# Nanobody mutations against a DUF4258 protein

The target is a DUF4258 domain-containing protein from Archaea.

Target sequence: MKIIYTNHAEEKIAERKISKKTIEKSLTNPEVVLEGRGDVKIVHKLIRDKLLRIVYRLENDILVVITAYYTHPERYEE

Starting nanobody, numbered sequentially along the chain: QVQLQESGGGLVQAGGSLRLSCAASGSISSIDLMGWYRQAPGKQRELVAVIMSGNTLYADSVKGRFTISRDNAKNTVYLQMDSLRPEDTAVYYCNALAGLLDPKEYWGQGTQVTVSS

Co-folded model of the target and the binder:
Amino acid sequence: MKIIYTNHAEEKIAERKISKKTIEKSLTNPEVVLEGRGDVKIVHKLIRDKLLRIVYRLENDILVVITAYYTHPERYEE
Amino acid sequence: QVQLQESGGGLVQAGGSLRLSCAASGSISSIDLMGWYRQAPGKQRELVAVIMSGNTLYADSVKGRFTISRDNAKNTVYLQMDSLRPEDTAVYYCNALAGLLDPKEYWGQGTQVTVSS
């Protein structure tokens, strides 16, 4: 399966310092997948005591990542 | 704007039980995920449990002992904690995520749970 990223996804994952490797491993081995509006799907994966969320859409055989983020920012560790 | 208020913390003996509550108020219609995190002294805040649209997810350390649930009518999320261990001692924080593509994250003030041996 081919995975591509929208310009928005590229911008946000760089800003949030989330690697594509982590995203793609989570897409292939998800824990909870929910249906969102407009044919989007939402992957949830527990990584190092944080929840990673990945929003994507399927276009034919292509998985299009729209955004990704963790649910609690690292700054709470201070 | 969303406000979260935790309650139900306290001191309990190992093996005992506590039930935490988190009441949500404000612009709550946009919340699509709620959960509990905890932070022990000197450690990073870690996920305990989340609830989202009829699905739940638990950290391995609490599976089988903790149960997250939601009362939509009261806009309240609960964490039932059974078989408590000294290692569960932490401040427990309620968390809510509003919005899917550009989420806003909300946190409660925290409630202390202390488990004595």
């Amino acid at each position: 399966m081919k995975i591509i990223y929208t310009n928005h996804a590229e911008e946000k994952i760089a800003e949030r310092k989330i690697s594509k490797k982590t995203i793609e491993k989570s897409l292939t081995n998800p824990e909870v997948v929910l249906e969102g509006r407009g044919d989007v799907k939402i992957v949830h994966k527990l990584i190092r005591d944080k929840l990673l969320r990945i929003v994507y859409r399927l276009e034919n055989d292509i998985l299009v990542v729209i955004t990704a983020y963790y649910t609690h920012p690292e700054r709470y560790e201070e | 704007q969303v406000q979260l208020q935790e309650s139900g913390g306290g001191l309990v003996q190992a093996g005992g039980s506590l039930r935490l509550s988190c009441a949500a108020s404000g612009s709550i219609s946009s919340i699509d995920l709620m959960g509990w995190y905890r932070q022990a002294p000197g450690k990073q805040r870690e996920l305990v449990a989340v609830i989202m649209s009829g699905n739940t997810l638990y950290a391995d350390s609490v599976k089988g002992r903790f149960t997250i649930s939601r009362d939509n009518a009261k806009n309240t999320v609960y964490l039932q904690m059974d078989s408590l261990r000294p290692e569960d001692t932490a401040v427990y924080y309620c968390n809510a995520l509003a919005g899917l593509l550009d989420p806003k994250e909300y946190w409660g003030q925290g409630t202390q749970v202390t488990v004595s041996s």

All structures and outcomes here are computed predictions, not laboratory measurements.

## Round 1: S53Y and G99F

What do two aromatic mutations, S53Y in CDR2 and G99F in CDR3, do to the starting design, our first reference? Predicted affinity is lower. Binder S53 only grazes target L34, and G99 grazes target R53 and Y69. The variant cannot be placed reliably, so crowding by the rings is only a possibility. Neither mutation is kept.

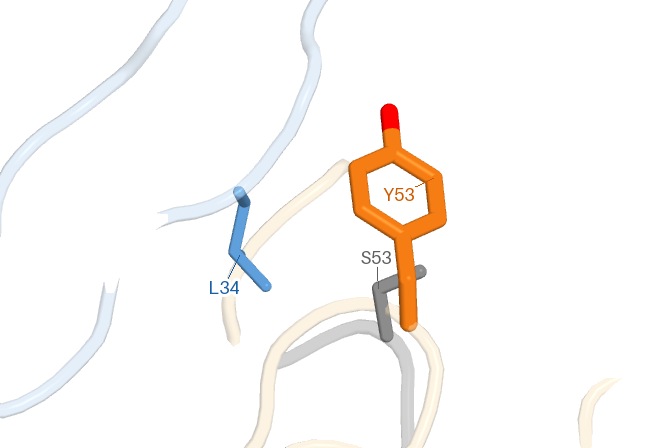
S53Y near target L34, with the old side chain gray, the new one orange and the target blue. Dashes in these pictures mark polar contacts in a single prediction; the text goes by what most predictions agree on, which may be fewer bonds.

## Round 2: N55W and E105M

How does the binder respond to N55W in CDR2 and E105M in CDR3? Predicted affinity is about the same. Tryptophan rests on target V32 and L34, as asparagine does. Methionine loses glutamate's hydrogen bond to the target H72 backbone but lies against T71, H72 and P73, which may compensate. The reference stays.

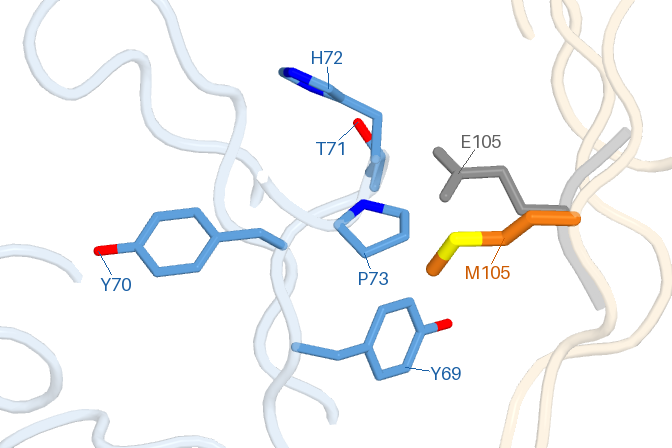
E105M beside the target stretch from Y69 to P73.

## Round 3: D32Y and E105D

What follows from D32Y in CDR1 together with E105D? The pair lowers predicted affinity and is dropped. Binder D32 forms a salt bridge with target R53, which tyrosine cannot reproduce, and the shorter D105 may not reach the target H72 backbone. Either could matter, but the variant has no dependable structure to check.

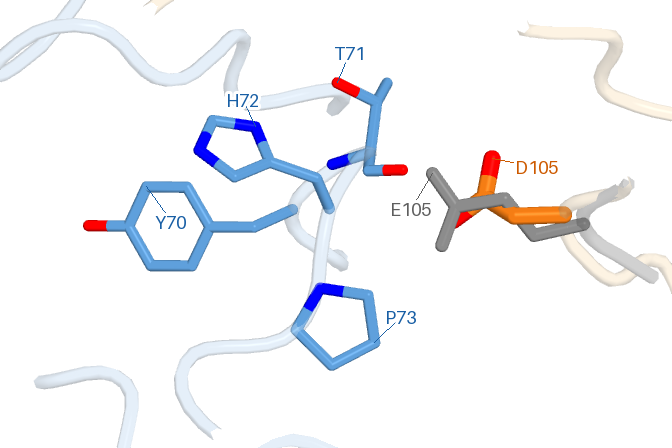
E105D, overlaid on the reference pose, with target Y70, T71, H72 and P73.

## Round 4: N95V and L97Q

Does rearranging CDR3 polarity with N95V and L97Q matter? Predicted affinity is essentially unchanged, and so is the reference. Neither N95 nor V95 holds a steady target contact. Binder L97 leans on target R53 and Y69, while glutamine keeps the Y69 contact and hydrogen-bonds to R53, apparently an even trade.

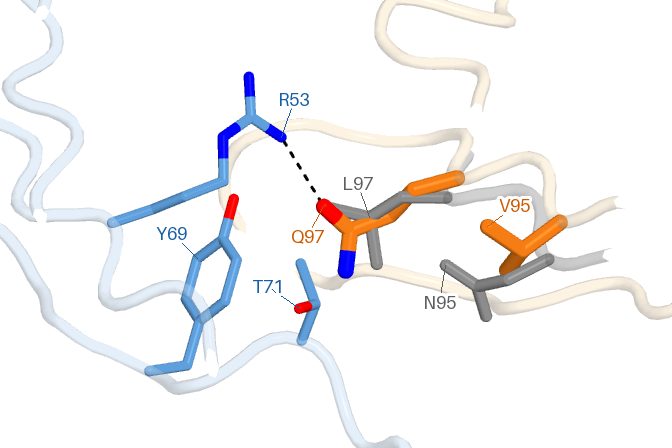
L97Q and N95V with target R53, Y69 and T71.

## Round 5: L101M and P103I

What happens further along CDR3 with L101M and P103I? Predicted affinity falls, so the reference stands. Binder L101 sits against target V55, and P103 against target Y69. Both replacements are hydrophobic, yet the binding mode becomes uncertain. A flexible methionine and the loss of proline's backbone restraint may loosen the loop.

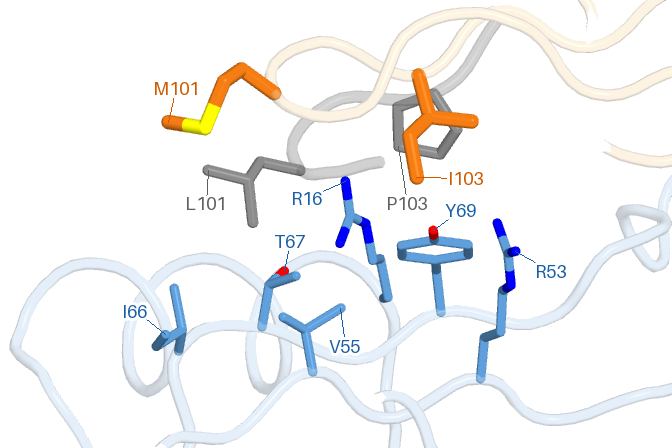
L101M and P103I, overlaid on the reference pose, near target V55, I66 and Y69.

## Round 6: L33N and E105I

Where does L33N in CDR1, paired with E105I, leave the design? Predicted affinity stays roughly level, and neither is adopted. Binder position 33 skims the target with either side chain. Isoleucine trades glutamate's contacts with target T71 and H72 for P73 and Y76, while framework L47 loses its packing against target L46 and L51. Gains and losses may cancel.

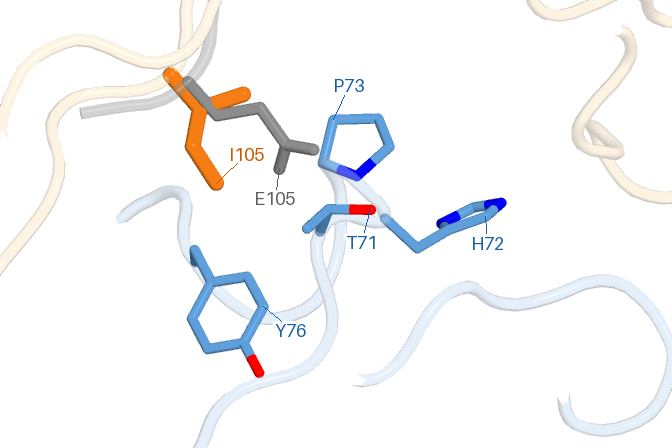
E105I with target T71, H72, P73 and Y76.

## Round 7: L101F and P103S

How do L101F and P103S compare with the reference? Predicted affinity is lower, and both are discarded. Phenylalanine adds bulk where leucine meets target V55, and serine removes the ring resting on target Y69. With no trustworthy placement for the variant, a poorer loop fit remains an inference.

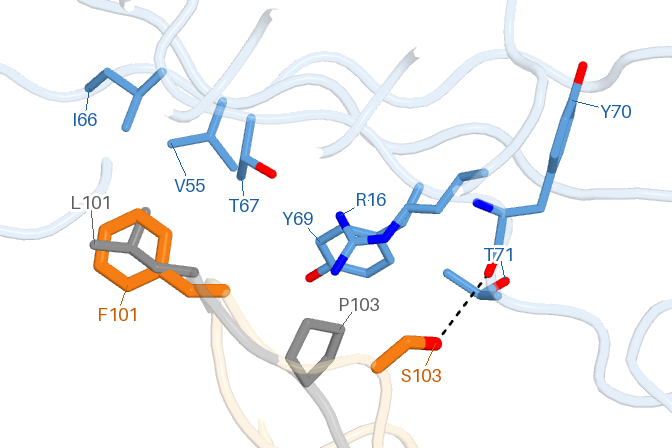
L101F and P103S near target V55, I66, T67 and Y69.

## Round 8: L57W and N95F

What is the effect of L57W in CDR2 alongside N95F? The variant has lower predicted affinity and is set aside. Binder L57 lies against target E31 and V32, whereas N95 has no stable partner. Either new ring could be too large for its site, although the new contacts cannot be assigned.

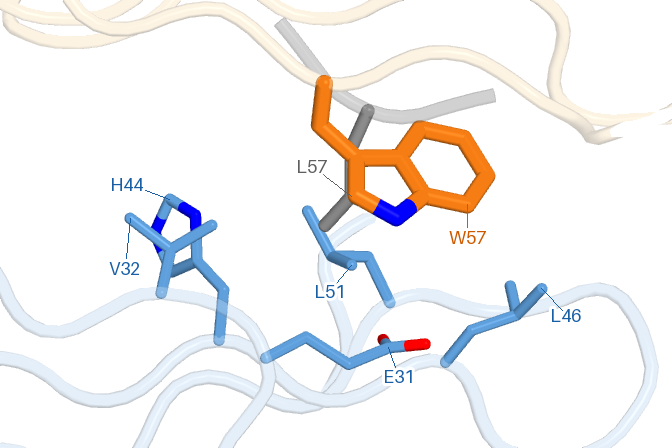
L57W with target E31, V32, H44, L46 and L51.

## Round 9: L101R and D102T

What if L101R and D102T make CDR3 more positive? Predicted affinity drops, leaving the reference in place. Arginine brings a long, charged side chain to the nonpolar contact with target V55, and threonine removes a negative charge at the fringe of target R16. Both are plausible costs, but the modelled complex is too uncertain to separate them.

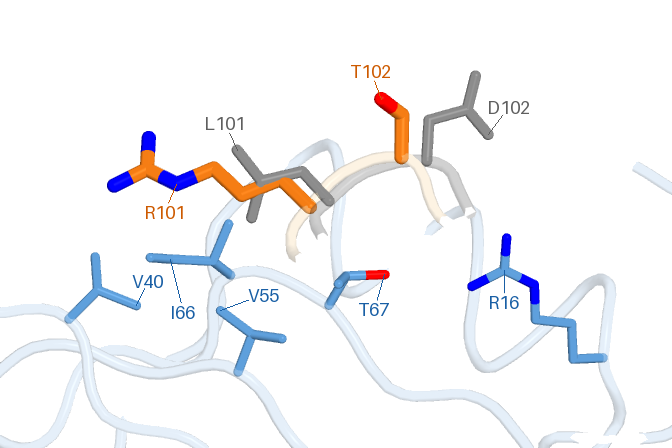
L101R and D102T near target R16, V55 and I66.

## Round 10: L33W, V50M and S53L

How do three larger side chains, L33W, V50M and S53L, fare? Together they lower predicted affinity, and none is retained. Binder V50 in CDR2 nestles against target L51, while L33 and S53 make only glancing contact. The variant finds no convincing orientation, perhaps because tryptophan and methionine compete for room near target L51.

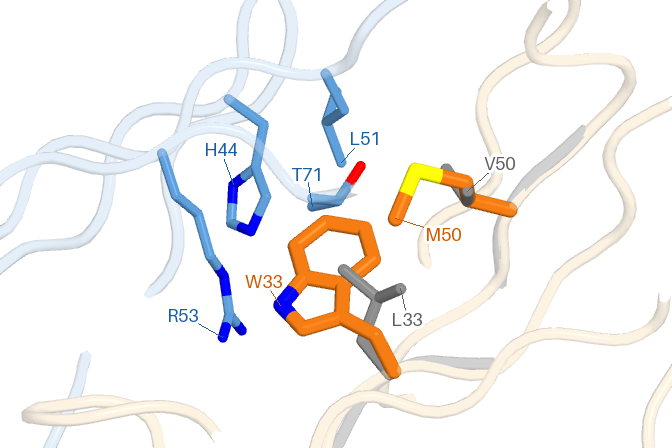
L33W and V50M, overlaid on the reference pose, with target H44, L51, R53 and T71.

## Round 11: D32Y and L57R

What does D32Y do when paired with L57R? Predicted affinity is lower, so the reference holds. The acid that pairs with target R53 is gone, and arginine replaces the leucine against target E31 and V32. Arginine might seem suited to E31, but no reliable structure supports that pairing.

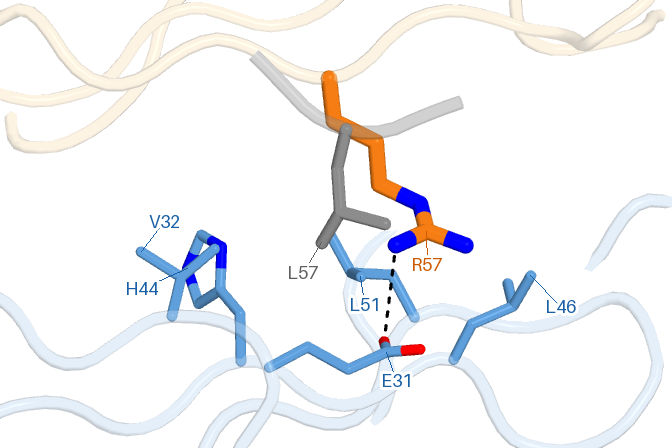
L57R with target E31, V32, H44, L46 and L51.

## Round 12: M52I, S53Q and L100F

What comes of M52I and S53Q in CDR2, plus L100F in CDR3? Predicted affinity is higher, and this variant becomes the reference. Isoleucine keeps methionine's contacts with target L34 and H44 and adds V32. Glutamine settles onto target L34, which serine hardly reaches.

Binder F100 retains the contact with target I42 and the backbone hydrogen bond to Y69, and exchanges V55 for L34 and R53. Elsewhere, binder L97 moves from target R53 to T71, and N55 and E105 lose some contact. Fuller coverage of the hydrophobic patch around target L34 may explain the gain, though no single mutation can be credited.

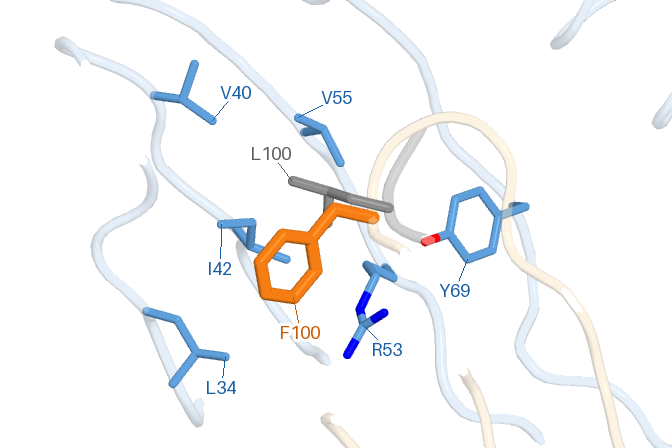
L100F among target L34, I42, R53, V55 and Y69.

## Round 13: L97V and E105F

How does this reference take L97V and E105F? Predicted affinity rises, and both are carried forward. Valine preserves leucine's contact with target T71. Binder E105 by now only brushes the target, whereas phenylalanine lies against target Y69, T71 and P73. Binder G99 also gains a backbone hydrogen bond to target Y69. An aromatic ring plausibly suits this tyrosine and proline surface, but the smaller valine may contribute too.

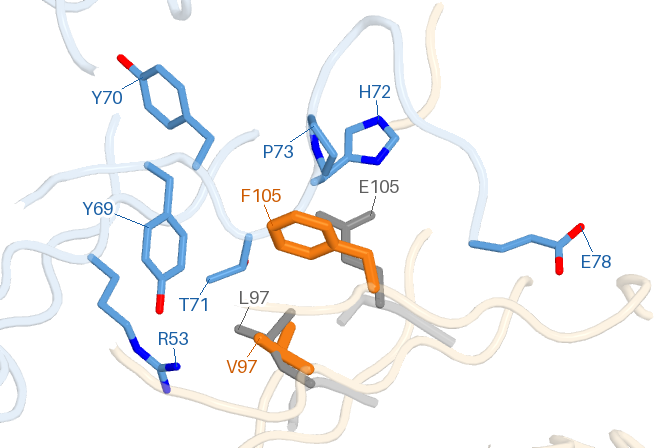
E105F and L97V near target R53, Y69, T71 and P73.

## Round 14: L33P and F100V

What do L33P and F100V change? They give higher predicted affinity and join the reference. Proline has less contact with target T71 than leucine does. Valine gives up target L34 and R53, regains V55, and keeps I42 and the backbone hydrogen bond to Y69.

Nearby, binder D32 gains a backbone hydrogen bond to target R53, G99 switches its own from target Y69 to R53, and I52 reaches target L51. The smaller residues may let both loops settle around that arginine.

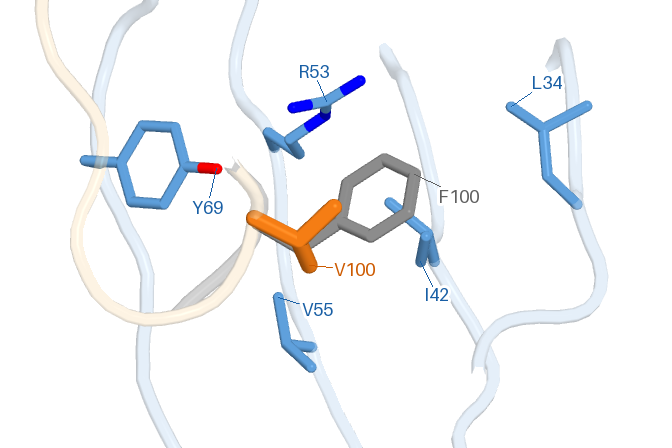
F100V with target L34, I42, R53, V55 and Y69.

## Round 15: N95D and L101V

How do N95D and L101V affect the design? Predicted affinity is higher, making this the new reference. Binder N95, which at this stage hydrogen-bonds to the target T71 backbone, gives way to an aspartate that touches and hydrogen-bonds to target H72. Framework R45 also bonds to H72, while framework Y37 loses its bond to T71.

Valine keeps the contact that leucine now makes with target I66 but leaves V55. The polar network around target H72 is a plausible source of the gain, although the mutations are not tested separately.

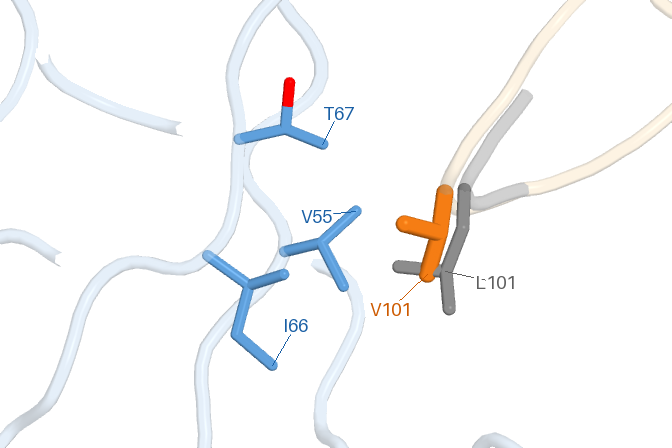
L101V with target V55, I66 and T67.

## Round 16: P33E and F105Y

What results from P33E with F105Y? Predicted affinity is far lower, and the reference is kept. Glutamate replaces proline's contact with target T71 by a salt bridge to R53. Tyrosine retains target Y69, T71 and P73 and swaps Y76 for H72.

These contacts look reasonable, but the binder shifts: D32 loses its backbone hydrogen bond to target R53, and R45 lets go of target H72. The disruption seems to outweigh the new salt bridge, and either mutation could be responsible.

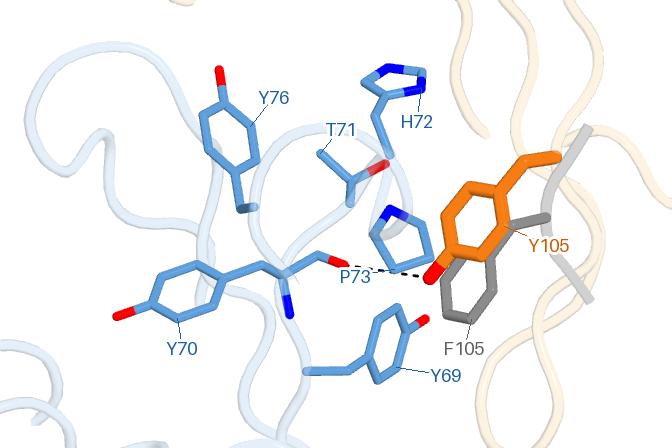
F105Y near target Y69, T71, H72, P73 and Y76.

## The final design

The best design comes from round 15, with far higher predicted affinity than the start and a confidently modelled interface. It carries L33P, M52I, S53Q, N95D, L97V, L100V, L101V and E105F.

Final sequence: QVQLQESGGGLVQAGGSLRLSCAASGSISSIDPMGWYRQAPGKQRELVAVIIQGNTLYADSVKGRFTISRDNAKNTVYLQMDSLRPEDTAVYYCDAVAGVVDPKFYWGQGTQVTVSS

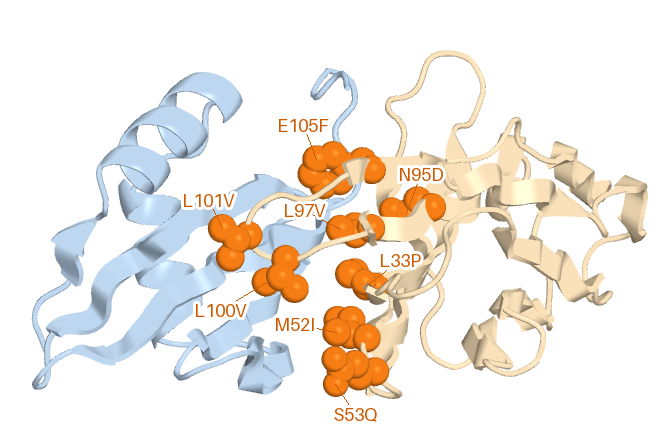
The final complex, with the target pale blue, the binder pale orange and side chains that differ from the start as orange spheres.

## What this target wants from a binder

The predictions favor compact hydrophobic side chains over the target's strands: binder L47 and V50 on target L51, I52 and L57 around target V32, V100 on target I42 and V55, and V101 on target I66. Binder Q53 adds cover over target L34. Position 100 accepts leucine, phenylalanine or valine, each keeping the backbone hydrogen bond to target Y69. Along target Y69 to Y76, the favored binder residues are V97, P103, F105 and W107.

They also favor two polar anchors: binder D32 on target R53, with proline next door at 33, and binder D95 and R45 on target H72.

Because mutations always come in groups, the warnings are tentative. The predictions disfavor tyrosine at binder position 32, tryptophan or arginine at 57, longer or bulkier residues at 101, and replacing P103. They weigh most heavily against P33E with F105Y, which adds a salt bridge but disturbs both anchors.